The binder covers a surface of the thioredoxin domain-containing protein from Gammaproteobacteria that is made mostly of loops, with contributions from helices and strands. This surface offers aromatic side chains to lean on, charged groups to pair with and backbone open to hydrogen bonding. All structures and binding effects described here are computational predictions, and only experiments could confirm them.

The target sequence is: MKRTIRTIFMTFVFGLFFSTAHAMDNAQSMDFTEQAWKEAQRQNQVTLLVVHADWCPTCKAQHKVLSSYFKDNPNSKINQLIINFDTQKDWVTYFKAPRQSTLMLYKGDKQIWFSVAETREDKIFNVLKDAESAM

The starting design, a 64-residue minibinder, is: SLEEIADLIRQFFDMKRELMQALAAGGDPDVPPDPRALSPRQQAADLAGFERKLMRKIAEELAQ

The two are predicted to dock like this:
Amino acid sequence: MKRTIRTIFMTFVFGLFFSTAHAMDNAQSMDFTEQAWKEAQRQNQVTLLVVHADWCPTCKAQHKVLSSYFKDNPNSKINQLIINFDTQKDWVTYFKAPRQSTLMLYKGDKQIWFSVAETREDKIFNVLKDAESAM
Amino acid sequence: SLEEIADLIRQFFDMKRELMQALAAGGDPDVPPDPRALSPRQQAADLAGFERKLMRKIAEELAQ
């Protein structure tokens, strides 16, 4: 009886963790939270804010470019935070992102790059590399 | 919920209006009308993606 209850509980909890792990398939990114953003500002980090919607082909094209960058630059210190365009409307408004596929780069609290619908690999790579050099 | 679907329908028609305005202006479908906008081709692709989401959400609501 005790062993059966423990097994069910462990399986249920483990299943919940797996479900959340499929939100974004970028190993160096995390979901935007106010806490993560405040910490990035406090630490004067270089932060890439990605305004993403799962229904958005432009956003998927950006995800491919960004995934390629961080695969090629595994030691990058750029803090990648993913803003959900559909569920985090208050933060979309706060950052003045006009739509999905907005990319923003910050050094601490200073915005150093802003773009909408940018998918060109050379443009994105150059901006990210420049930001890393200025660290 | 019905409120969520109503919000999605409003969003769909807002996106469609923006695309129709961009197409009515003419010009190159790969050139955005301003630096804070999608090109008409990107707008059309995103509208189609959003329509699929809207249809999926309606189907989920009907299945409950």

From the binder's first helix, Met15 rests against target Trp55, and Glu18 forms a salt bridge with target Arg99. In the binder's loop, Arg36 lies against target Phe114, and Leu38 against target Arg99 and Ala117. Its second helix brings Gln42 to the backbone of target Ala117 and Ala45 to target Pro57. Binder Asp46 touches target Cys56 and hydrogen bonds to target Thr58 and Gln100. Further along, binder Phe50 and Lys53 both meet target Trp55, and the lysine also pairs with target Asp86.

The first step, R36N, leaves predicted binding about the same. This loop residue gives up its contact with target Phe114 and gains a backbone hydrogen bond to target Arg99. One interaction may compensate for the other, and the starting sequence remains the working design.

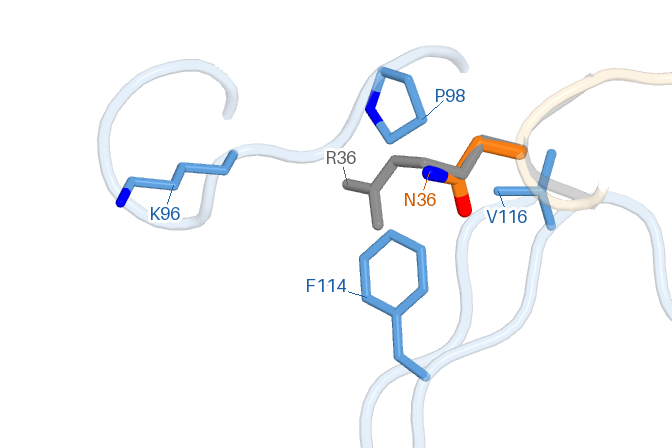
R36N is shown with the old side chain in gray, the new one in orange, and target Lys96, Pro98, Phe114 and Val116 in blue. Each close-up shows one of several predicted models, with close polar atoms joined by dashes; the description keeps to bonds found in a majority of the models.

With Q42V, in the second helix, the binder is predicted to bind much more weakly. Glutamine hydrogen bonds to the backbone of target Ala117, whereas the valine variant cannot be placed reliably on the target. Valine's short, nonpolar side chain cannot make that bond, and its branching suits a helix poorly, so either property could be responsible.

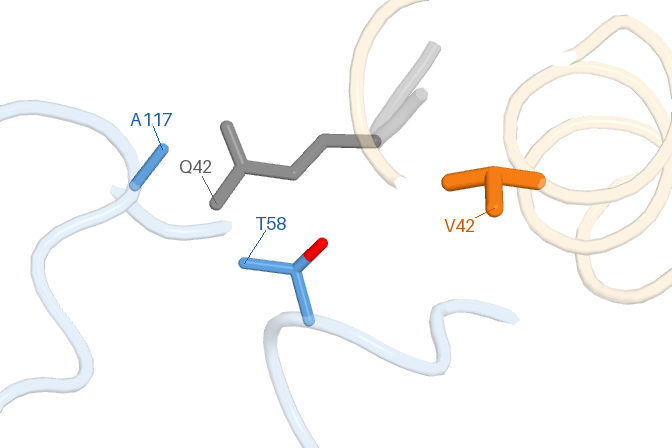
Q42V is shown near target Thr58 and Ala117, with the variant laid onto the earlier design's pose.

Back in the loop, R36E is predicted to weaken binding. Arginine leans on target Phe114, but with glutamate the complex is too uncertain to assign new contacts. Reversing the charge may put an unwelcome acid beside the aromatic ring, so Arg36 stays.

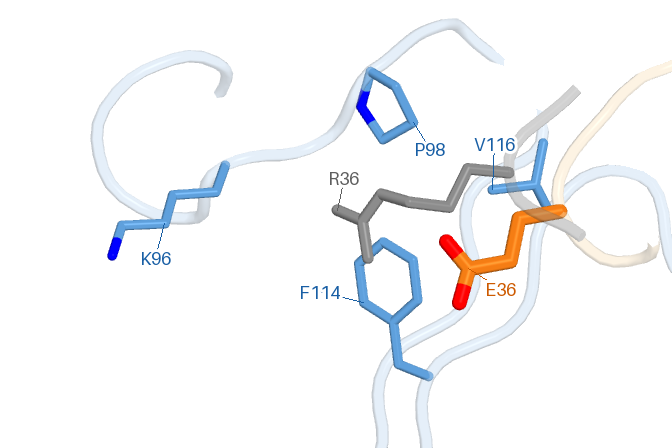
R36E is shown with target Lys96, Pro98, Phe114 and Val116.

The next step pairs A37E with Q43L, and predicted binding hardly changes. In the binder's loop, Ala37 only grazes target Arg99 and Val116, while Glu37 forms a salt bridge with that arginine. Position 43, in the second helix, has no lasting contact with the target as either residue. An added salt bridge need not yield a net gain, perhaps because charged groups must shed water to pair. Neither substitution is kept from this step.

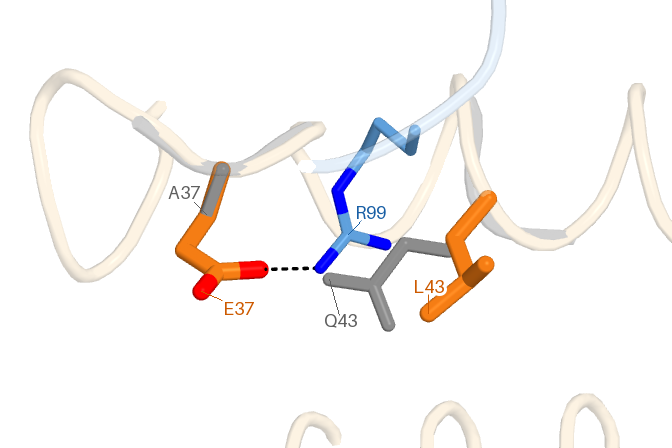
A37E and Q43L are shown with target Arg99.

A45S, in the second helix, is predicted to make the binder hold much more tightly. Alanine sits against target Pro57, and serine only brushes it, so the contacts do not explain the gain. A small polar residue might let the helix settle differently, but that is conjecture. Ser45 enters the working design.

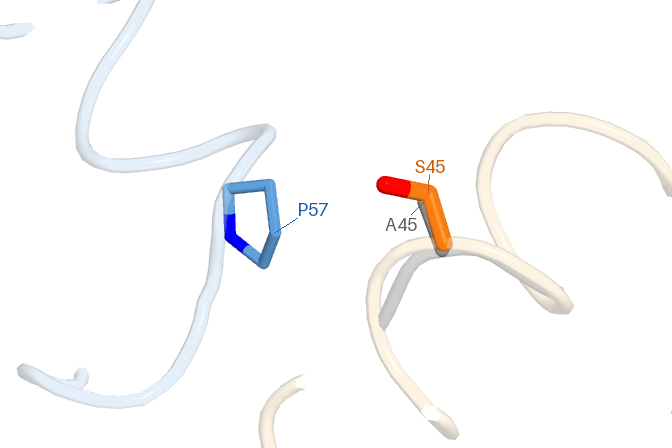
A45S is shown beside target Pro57.

On this background, the R36M variant is predicted to bind more weakly. Binder Arg36 now lies against target Pro98 and Phe114 and hydrogen bonds to the backbone of target Lys96. Methionine retains only the Phe114 contact. Its side chain cannot donate a hydrogen bond, which may account for part of the loss, and the variant is set aside.

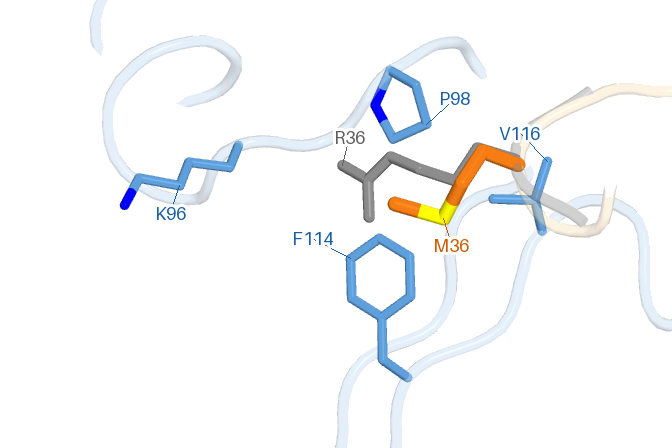
R36M is shown among target Lys96, Pro98, Phe114 and Val116.

Combining L38Y with F50M gives much weaker predicted binding. In the working design, Leu38 fits against target Arg99 and Ala117, and Phe50 against target Trp55; the variant has no dependable placement. Tyrosine may be too bulky for the loop site, and methionine removes an aromatic partner for the tryptophan. Their effects cannot be separated, and both are dropped.

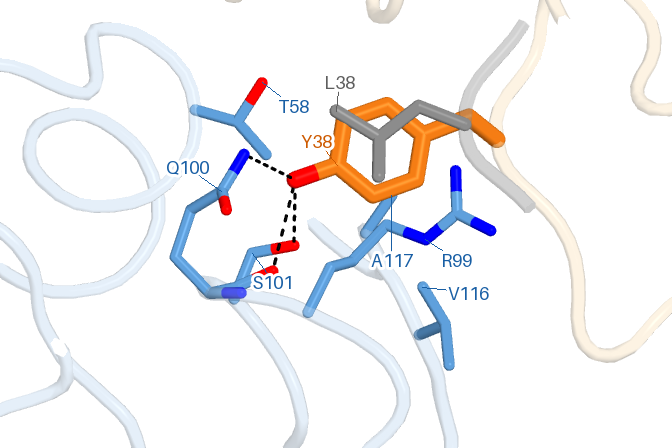
L38Y is shown with target Thr58, Arg99, Gln100, Ser101, Val116 and Ala117.

When R36M comes together with K53Y, the design is predicted to bind more tightly. Binder Met36 touches target Pro98 and Phe114 but lacks arginine's hydrogen bond to target Lys96. In the second helix, Tyr53 keeps lysine's contact with target Trp55 and gives up the salt bridge to target Asp86. Since R36M alone is unfavorable on the same background, the gain points to K53Y, at least in the company of Met36. A broad aromatic ring plausibly matches the tryptophan better than a flexible lysine does. Both substitutions join the working design.

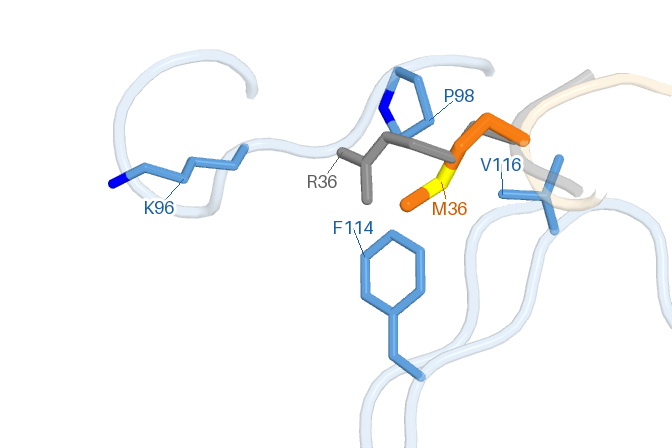
R36M is shown next to target Lys96, Pro98, Phe114 and Val116.

M36N follows, and the binder is predicted to bind much more weakly. Methionine covers target Pro98 and Phe114, while the asparagine variant finds no trustworthy arrangement on the target. A short amide probably covers this nonpolar patch poorly. Yet asparagine is tolerated in the starting design, so its cost appears to depend on the rest of the binder. Met36 is retained.

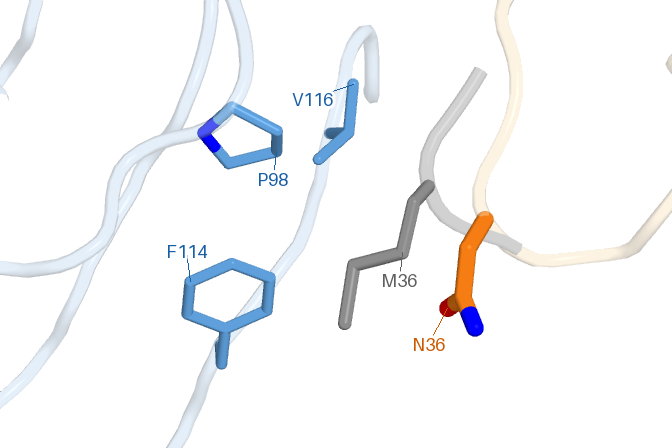
M36N is shown with target Pro98, Phe114 and Val116, with the variant superimposed on the earlier design's pose.

Predicted binding also falls sharply with Q42M. Glutamine's hydrogen bond to the backbone of target Ala117 gives way to glancing contacts with target Thr58 and Thr119, and binder Asp46 loses its contact with target Cys56. Methionine is similar in length to glutamine and comfortable in a helix, so the missing amide is the simplest explanation shared with Q42V. Gln42 stays.

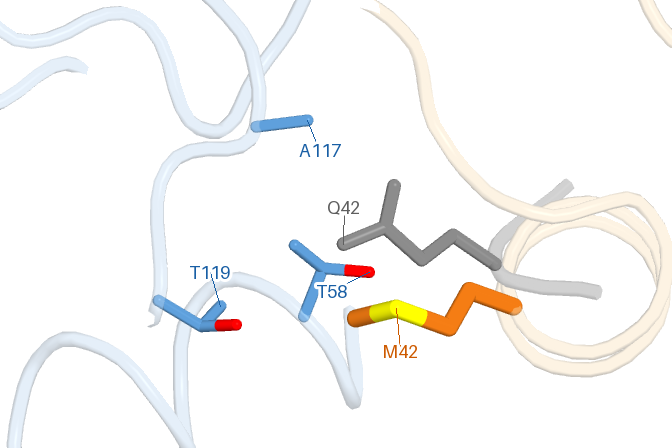
Q42M is shown with target Thr58, Ala117 and Thr119.

The step combining S45P and Y53F yields a design predicted to bind much more weakly. Binder position 45 still skims target Pro57, and position 53 still rests on target Trp55, but binder Asp46 no longer sits against target Cys56. Proline lacks a backbone amide hydrogen and may distort the helix just before that aspartate, while phenylalanine removes tyrosine's hydroxyl. Either could contribute, and neither is kept.

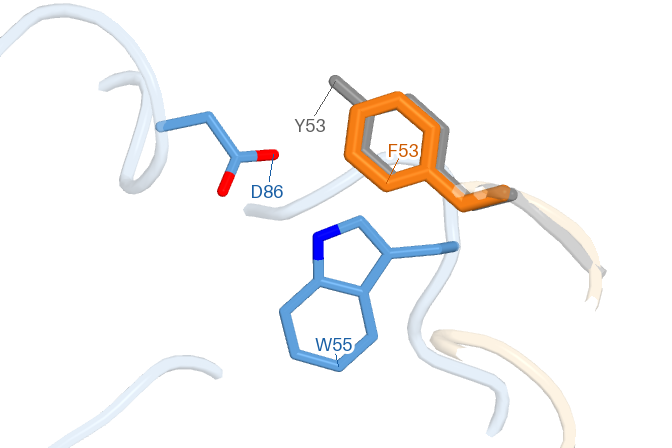
Y53F is shown with target Trp55 and Asp86, with the old binder laid onto the new pose.

In the first helix, E18D leads to weaker predicted binding. Both acids form a salt bridge with target Arg99, so the contacts alone do not distinguish them. Aspartate is one carbon shorter and may reach the arginine with poorer geometry; it also favors a helix less. The working design keeps Glu18.

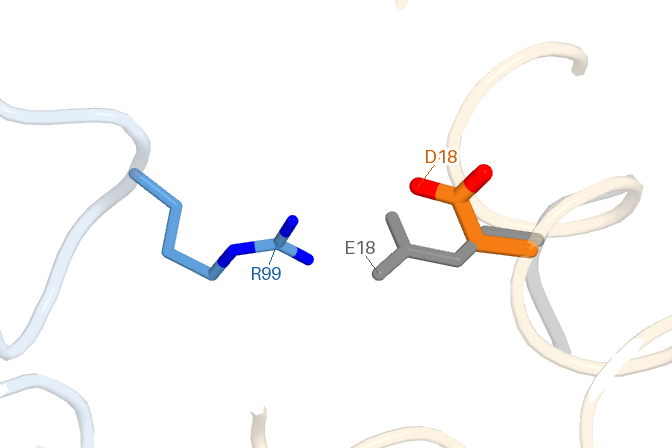
E18D is shown beside target Arg99.

The loop variant M36D is predicted to bind much more weakly and is set aside. Methionine's close fit against target Pro98 and Phe114 becomes faint contact with those residues and with target Arg99 and Val116. Together with R36E, this suggests that a carboxylate is a poor match for the patch, probably because nonpolar neighbors cannot replace the water it would lose.

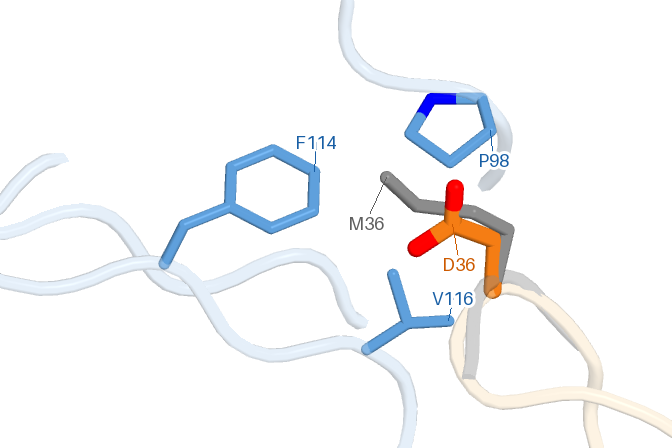
M36D is shown with target Pro98, Phe114 and Val116.

With Q43L alone, the binder is predicted to bind more tightly. Neither residue makes a persistent contact with the target, so the interface offers no direct explanation. Leucine may stabilize the second helix or the binder's fold. Its earlier pairing with A37E shows no gain, but the background differs too, so that difference cannot be assigned to Glu37. Leu43 is carried forward.

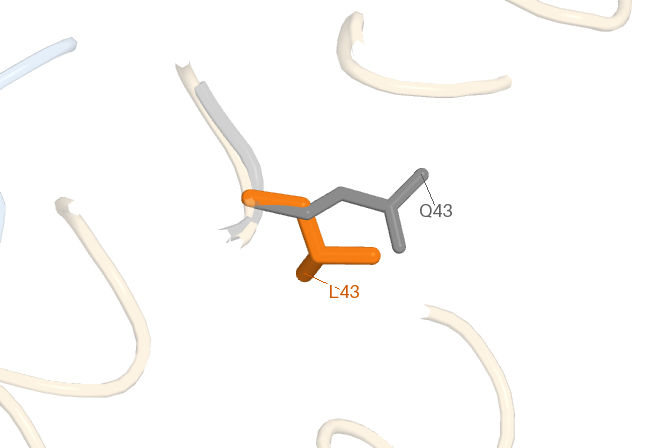
Q43L is shown on the binder, with no target residue close enough to be drawn.

Together, E18P and F50Y are predicted to weaken binding greatly. Binder Glu18 pairs with target Arg99 and binder Phe50 leans on target Trp55, but the variant's position on the target is uncertain. Proline removes the charge and may disrupt the first helix, while tyrosine adds a hydroxyl that may lack room or a partner. This step cannot apportion the loss, and both are discarded.

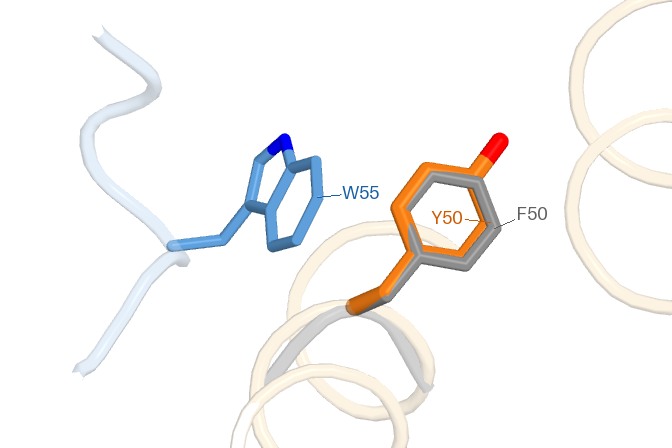
F50Y is shown beside target Trp55.

G49L, in the second helix, produces a binder predicted to bind much more weakly. Glycine lies just within reach of target Trp55, and with leucine no reliable complex emerges. Although leucine usually suits a helix better, the absence of a side chain here may leave the space that the tryptophan needs. Gly49 remains.

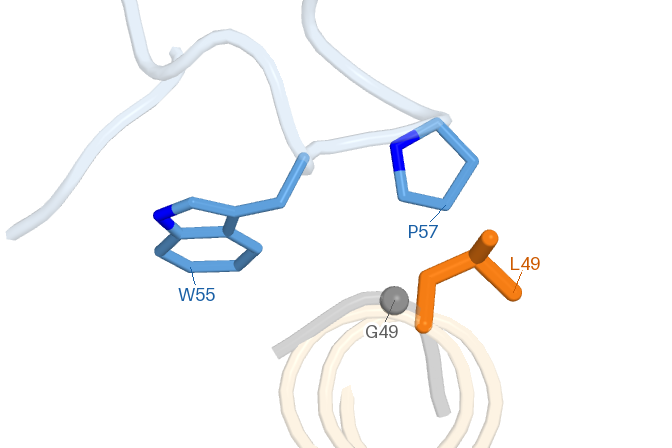
G49L is shown with target Trp55 and Pro57.

For A37V, in the loop, predicted binding is much weaker. Alanine and valine both make only marginal contact with target Arg99 and Val116, which leaves the loss unexplained. Glutamate is tolerated here alongside Q43L, so valine's branching near the backbone is a likelier cause than size alone. Ala37 is kept.

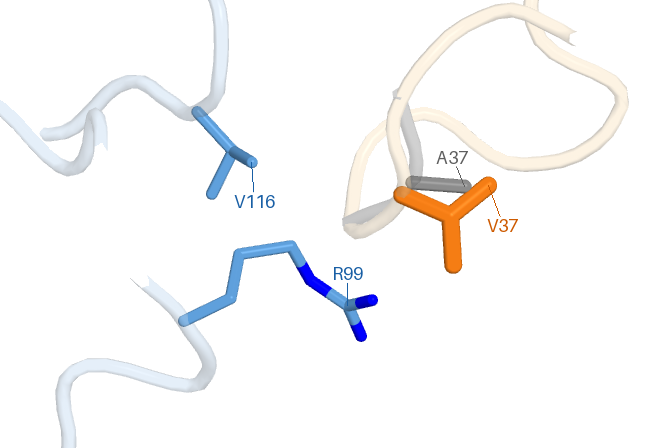
A37V is shown with target Arg99 and Val116.

The best design overall carries R36M, Q43L, A45S and K53Y. It is predicted to bind much more tightly than the starting design, and its interface is modelled with confidence.

Its sequence is: SLEEIADLIRQFFDMKRELMQALAAGGDPDVPPDPMALSPRQLASDLAGFERYLMRKIAEELAQ

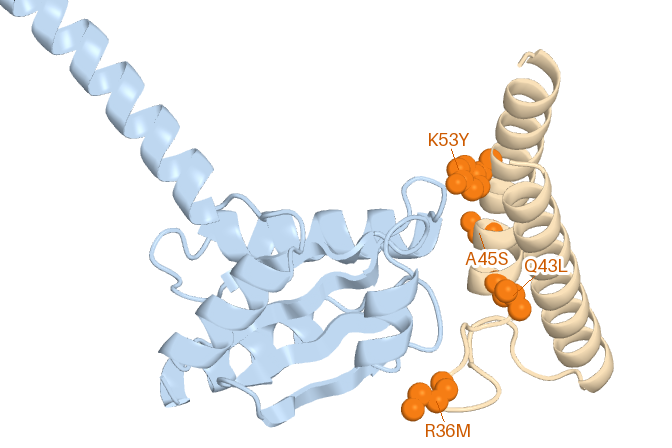
The whole final complex is shown with the target in pale blue, the binder in pale orange and the side chains that differ from the start as orange spheres.

The predictions favor a binder that surrounds target Trp55 with nonpolar and aromatic side chains, here Met15, Phe50 and Tyr53, with Gly49 apparently leaving room. In the final model, Tyr53 also rests against target Asp86. Met15 is never varied and Phe50 changes only alongside other substitutions, so their exact requirements remain open.

For polar contacts, the favored design has Gln42 offering an amide to the backbone of target Ala117, and Glu18 extending a long acidic side chain to target Arg99. Binder Asp46, also unvaried, keeps its hydrogen bonds to target Thr58 and Gln100, while the small Ser45 ends up against target Pro57. In the binder's loop, Leu38 covers target Arg99 and Ala117, and Met36 meets target Phe114 while making a backbone hydrogen bond to target Arg99. A long side chain appears the safest choice at position 36, although methionine alone is no improvement on arginine. Away from the interface, leucine is favored at binder position 43.

On the binder, the predictions argue against acids at position 36, valine at 37, nonpolar replacements at 42, a shorter acid at 18 and bulk at 49. Prolines in the helices also look risky, though that evidence comes only from paired substitutions.